The target is the Arf-GAP domain of bovine Arf-GAP domain and FG repeat-containing protein 1.

Target sequence: EKHLKMLRDMTGLPHNRKCFDCDQRGPTYVNMTVGSFVCTSCSGSLRGLNPPHRVKSISMTTFTQQEIEFLQKHGNEVCKQIWLGLFDDRSSAIPDFRDPQKVKEFLQEKYEKKRWYVPPEQAKV

Starting minibinder: SKRDIIRDMLNAILAMVRKVQKERLSDRQRRRAKSLRRRGISYLAKVNNTPPNLKKDRAAVEAAIDIAGTLHGLFGLLPFQMRIARKAAAYYQ

Folding the sequences together gives this model.
């Protein structure tokens, strides 16, 4: 009850209104591994990574206080500073998110290879 | 009934796992599919063999969602993931 309201309030924040991984509006899941808000399709794609990410449905699961606090400390804005900290629109191609293989490759670059990663202490978060 | 929805989801998941297991799989895909099958069988057995329990039944729904999403992540099965998600939403109605 209280946690559901907190989660809904978080989804209202500008950065959290779009999927962190594909920019689709109206995220339906959270990525508990990194603290981001994502769409249904990306929630599945993230489970295909090695190692798989832990994802939970916003509406169809329950959350502990610790999980809520983790999401409050992160969210898509903080995750952007960490996982896309070195991302440059001019030098990096954004994939066609309708192509599952391209999405998988992009997520592997982001999370497995940490191509754009900035450690939290350096990301001023 | 609510438990009928859970059984329907788990049976659909197990059927899909059997379908993907008939394809040529990488070693990782084979191991992950085998693990998903075991989880599906375990949850289905609990639903069939124990009395209704809200906490355990919700855990089964969450497992079904997770397995279907994993099948999408491994095999590109978004329509199936969406179908299981719709069934899960119906469980909470």
């Amino acid at each position: 009850e209280k946690h559901l309201k907190m989660l809904r309030d978080m989804t209202g924040l500008p950065h959290n209104r779009k999927c962190f991984d594909c920019d689709q509006r109206g995220p339906t899941y959270v990525n508990m591994t990194v603290g981001s808000f994502v769409c249904t399709s990306c929630s599945g794609s993230l489970r295909g990574l090695n190692p798989p990410h832990r994802v939970k449905s916003i509406s169809m699961t329950t959350f502990t206080q610790q999980e809520i606090e983790f999401l409050q400390k992160h969210g898509n804005e903080v995750c952007k500073q960490i996982w896309l900290g070195l991302f440059d629109d001019r030098s990096s191609a954004i994939p066609d998110f309708r192509d599952p293989q391209k999405v998988k490759e992009f997520l592997q670059e982001k999370y497995e290879k940490k191509r754009w990663y900035v450690p939290p202490e350096q990301a001023k978060v | 009934s609510k438990r009928d929805i859970i059984r329907d989801m788990l049976n659909a998941i197990l059927a899909m796992v059997r379908k993907v297991q008939k394809e040529r799989l990488s070693d990782r895909q084979r191991r992950r599919a085998k693990s998903l099958r075991r989880r599906g069988i375990s949850y289905l057995a609990k639903v069939n063999n124990t009395p209704p329990n809200l906490k355990k039944d919700r855990a089964a729904v969450e497992a079904a969602i997770d397995i279907a999403g994993t099948l999408h992540g491994l095999f590109g099965l978004l329509p199936f993931q969406m179908r299981i998600a719709r069934k899960a939403a119906a469980y909470y109605q």

All structures and effects on binding described here are computed predictions, not laboratory measurements.

The first mutant is p.Arg32Met/p.Gln81Leu/p.Met82Thr. In the starting binder, our initial template, Arg32 on helix 2 hydrogen-bonds to the backbone of target Arg47. On helix 4, Gln81 bonds to the target's Thr40 backbone and Ser43, and both it and Met82 rest against Thr40. By the model's reckoning, this variant is a far weaker binder than the template. It has no reliable docked position, and the loss cannot be assigned to any one mutation.

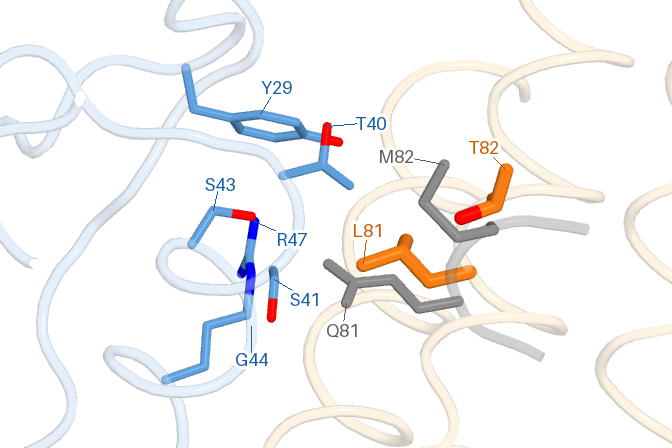
The p.Gln81Leu/p.Met82Thr sites, with old side chains in gray, new ones in orange and target residues, including Thr40 and Ser43, in blue. These views use one predicted model apiece and draw its polar contacts as dashes; a bond that most other predictions lack is treated as absent in the text.

Next, p.Gly69Trp replaces a helix 3 glycine that only grazes target Gly44 and Arg47. This variant is predicted to bind the target much worse. The model cannot place it with confidence, probably because the rigid indole does not fit where helix 3 meets the target.

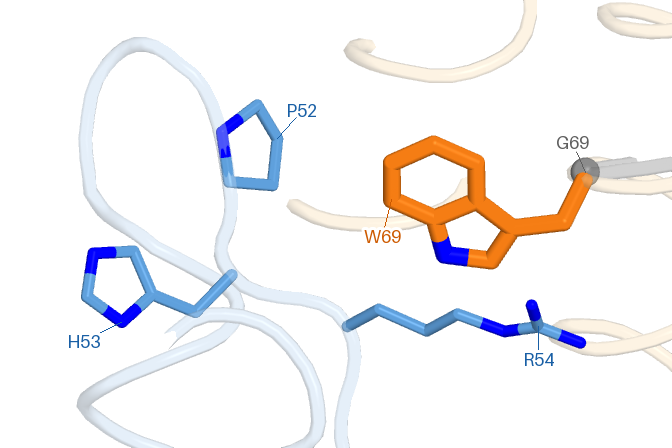
The p.Gly69Trp site, with the old binder superposed on the new pose and target Pro52, His53 and Arg54 drawn.

Taken alone, p.Gln81Leu removes the amide that bonds to target Thr40 and Ser43. It sharply lowers predicted affinity. Leucine still touches Thr40 but makes neither hydrogen bond. Elsewhere, binder Thr70 leaves target Arg47, and binder Arg28 approaches the similarly charged target Lys104. Leucine apparently offers too little to replace the polar anchor.

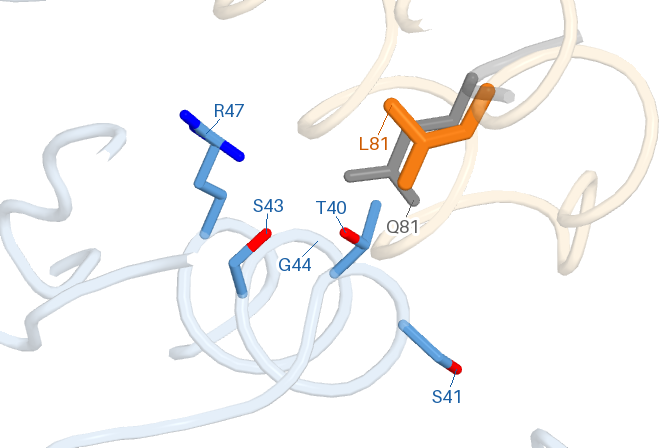
The p.Gln81Leu site beside target Thr40, Ser41, Ser43, Gly44 and Arg47.

With p.Gly69Leu we return to the glycine facing target Gly44 and Arg47. The model rates this variant about as good a binder as the template, which stays. Leucine packs against target Tyr29, Thr40, Gly44 and Arg47, while other contacts shift: binder Arg28 gains a hydrogen bond to target Asn50, for instance, and binder His72 loses one to the backbone of target Ser41. Leucine thus seems to fit where tryptophan does not, but its gains and losses appear to cancel.

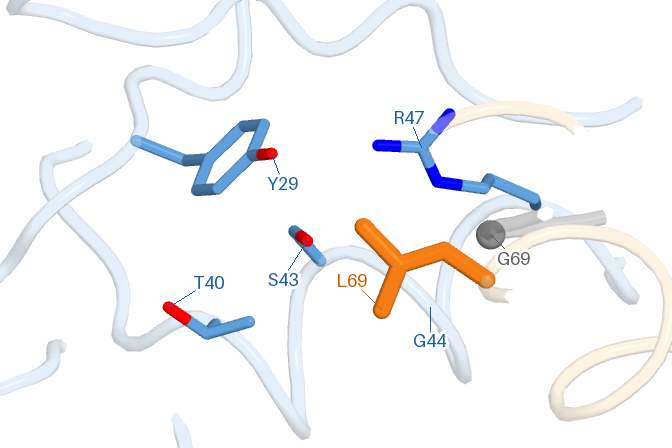
The p.Gly69Leu site with target Tyr29, Thr40, Gly44 and Arg47.

The mutation p.Ser35Asp changes a helix 2 serine that makes no lasting contact with the target. The variant is expected to bind better, and it becomes the template. Aspartate finds no steady partner either, so contacts do not explain the gain. Both proteins are rich in basic residues, and an acid here might ease their repulsion.

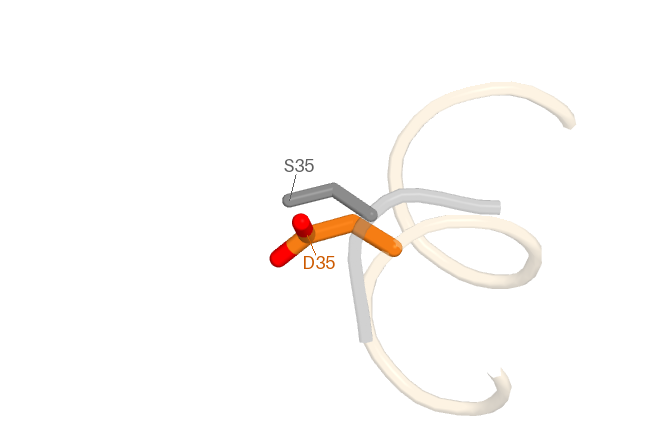
The p.Ser35Asp site, with no target residue near enough to draw.

On this background comes p.Gly73Leu/p.Gly76Met/p.Leu78Ser. Binder Gly73, in helix 3, shares a backbone-to-backbone hydrogen bond with target Gly44; Gly76, in the following loop, brushes target Pro100; and Leu78, in helix 4, leans on target Ser41. Together the mutations greatly lower computed affinity, leaving no convincing complex. A side chain at position 73 may hold the backbones apart, although the other two changes could matter as much.

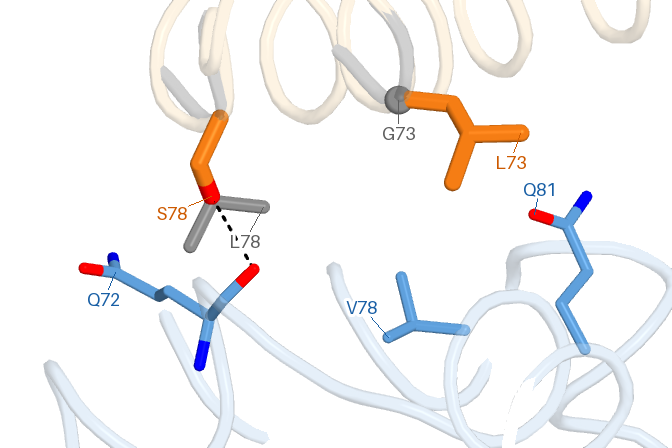
The p.Gly73Leu/p.Leu78Ser sites, with the old binder overlaid on the new pose and target Gln72, Val78 and Gln81 drawn.

In p.Asp66Trp/p.Thr70Glu/p.Gln81Trp, helix 3 gives up the Asp66 salt bridge and Thr70 packing with target Arg47, while helix 4 gives up the glutamine bonded to target Thr40 and Ser43. As modelled, this is a weaker binder than the template. It docks differently, with Trp66 against target Tyr29, Ser57, Met60 and Thr61, Glu70 salt-bridged to target Arg47, and Trp81 on target Thr40, Ser41 and Gly44. The added aromatic surface seems not to repay the loss of the original polar arrangement.

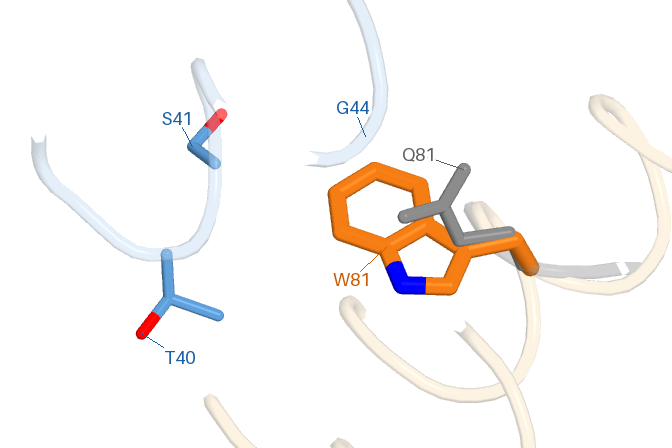
The p.Gln81Trp site with target Thr40, Ser41 and Gly44, the old binder superposed on the new pose.

On helix 1, p.Val20Tyr replaces a valine that has no stable target contact. Predicted binding is about equal, and the template is kept. The tyrosine does not engage the target either.

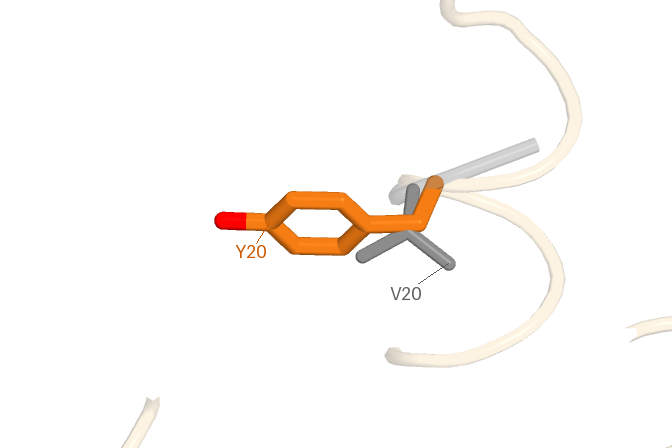
The p.Val20Tyr site, with no target residue within drawing range.

The mutation p.Ala88Ile enlarges a helix 4 alanine that sits against target Met60. The predicted effect is a steep fall in affinity. No dependable binding mode emerges, suggesting that the methionine leaves room for a methyl group but not for a bulky, β-branched side chain.

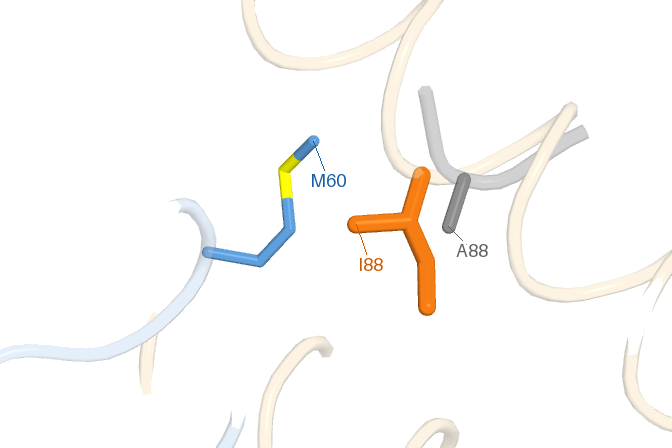
The p.Ala88Ile site and target Met60.

Back on helix 2, p.Lys34Ala trims a lysine with no persistent partner on the target. By the model's estimate, the variant binds about as well as the template, and it is not adopted. Alanine likewise makes no steady contact, and binder Arg28 loses its bond to the backbone of target Gly48 at no evident cost. Removing a positive charge is not automatically useful.

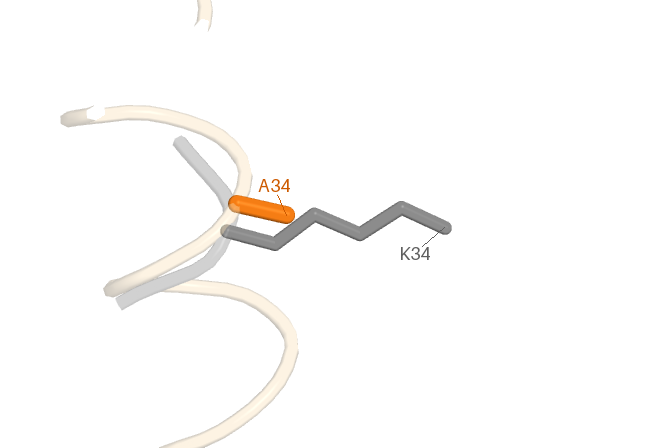
The p.Lys34Ala site, with no target residue close enough to show.

The mutant p.Asp8Glu/p.Met16Glu/p.Asn53Asp alters two helix 1 positions and a loop residue, none in regular contact with the target. It is predicted to bind better and becomes the template, retaining Asp35. The new residues also stay off the interface, so contacts offer no explanation. Lower net positive charge or a steadier fold could contribute, but the three mutations cannot be separated.

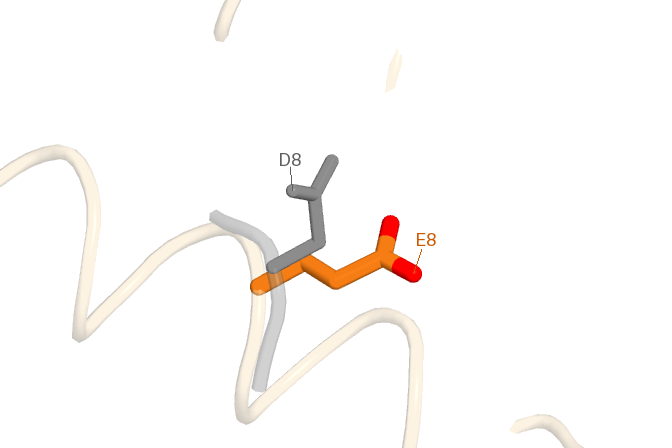
The p.Asp8Glu site, too far from the target for any of its residues to appear.

Then p.Arg28Tyr replaces a helix 2 arginine that bonds to the backbones of target Gly48 and Leu49, touches target Asn50 and lies near target Lys104. This raises predicted affinity, and the mutant is the new template. Tyrosine keeps the Leu49 bond and packs against Leu49 and Asn50. Binder Arg32 now also meets target Pro52, and binder Leu74 meets target Gly48. The gain plausibly combines closer packing with relief of repulsion from Lys104.

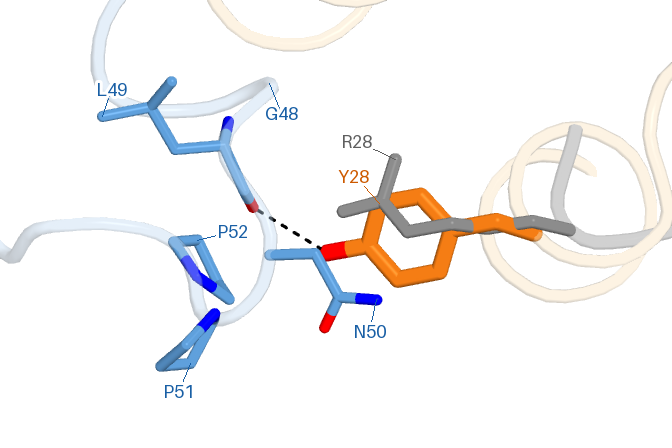
The p.Arg28Tyr site alongside target residues Gly48 through Pro52.

In p.Ala12Leu/p.Gln81Phe/p.Met82Lys, the helix 1 alanine has no steady target contact, whereas Gln81 and Met82 both touch target Thr40, with the glutamine bonding to it and to target Ser43. The model judges this variant roughly the equal of the template, which is retained. Phe81 lies on target Thr40 and Gly44, while Leu12 and Lys82 make no lasting contact. A flat ring may compensate for the missing hydrogen bonds better than leucine does at position 81, though the accompanying mutations leave that uncertain.

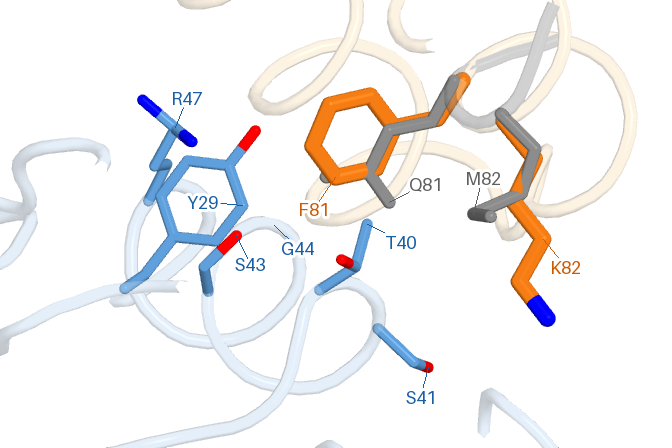
The p.Gln81Phe/p.Met82Lys sites with target residues including Thr40, Ser43 and Gly44.

The mutation p.Glu62Leu changes a helix 3 glutamate resting on target Thr61. The variant is expected to bind about equally well and is not carried forward. Leucine reaches target Met60 as well as Thr61, but binder Ile65 loses target Tyr29 and Met60, and binder Gln81 loses its bond to target Ser43. This looks like an even trade.

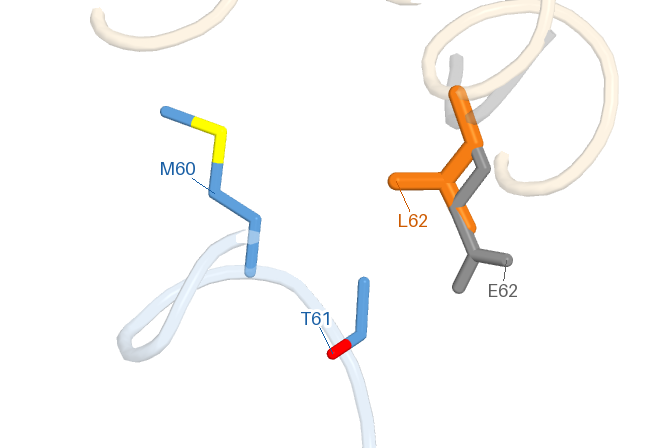
The p.Glu62Leu site with target Met60 and Thr61.

The best design overall carries p.Asp8Glu/p.Met16Glu/p.Arg28Tyr/p.Ser35Asp/p.Asn53Asp. It has a confidently modelled interface and is predicted to bind far better than the start.

Final sequence: SKRDIIREMLNAILAEVRKVQKERLSDYQRRRAKDLRRRGISYLAKVNNTPPDLKKDRAAVEAAIDIAGTLHGLFGLLPFQMRIARKAAAYYQ

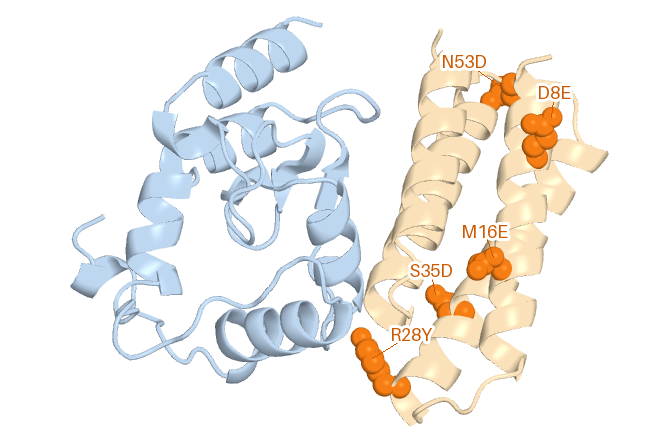
The final complex, with the target pale blue, the binder pale orange and side chains that differ from the start as orange spheres.

The predictions favor a binder that closely follows the target's helix from Thr40 to Gly48. From binder helix 3, Asp66 and Thr70 hold target Arg47, His72 bonds to target Ser41, and Gly73 meets the backbone of target Gly44. From helix 4, Leu78 covers target Ser41 and Gln81 bonds to target Thr40 and Ser43; phenylalanine may substitute for that glutamine, but leucine is strongly disfavored. On one flank, target Leu49 and Asn50 favor a neutral tyrosine over arginine at binder position 28, supported by binder Arg32. On the other, target Met60 is met by binder Ile65, Tyr92 and a small residue, Ala88.

Away from the interface, the predictions favor aspartate at binder position 35 and, as a group, the acidic substitutions at 8, 16 and 53. They argue against tryptophan at 69 and isoleucine at 88 and, less directly, against disturbing Arg32, Asp66 or the turn from Gly73 to Leu78. Extra hydrophobic packing at 62 or 69 brings no predicted benefit when existing contacts are lost in exchange.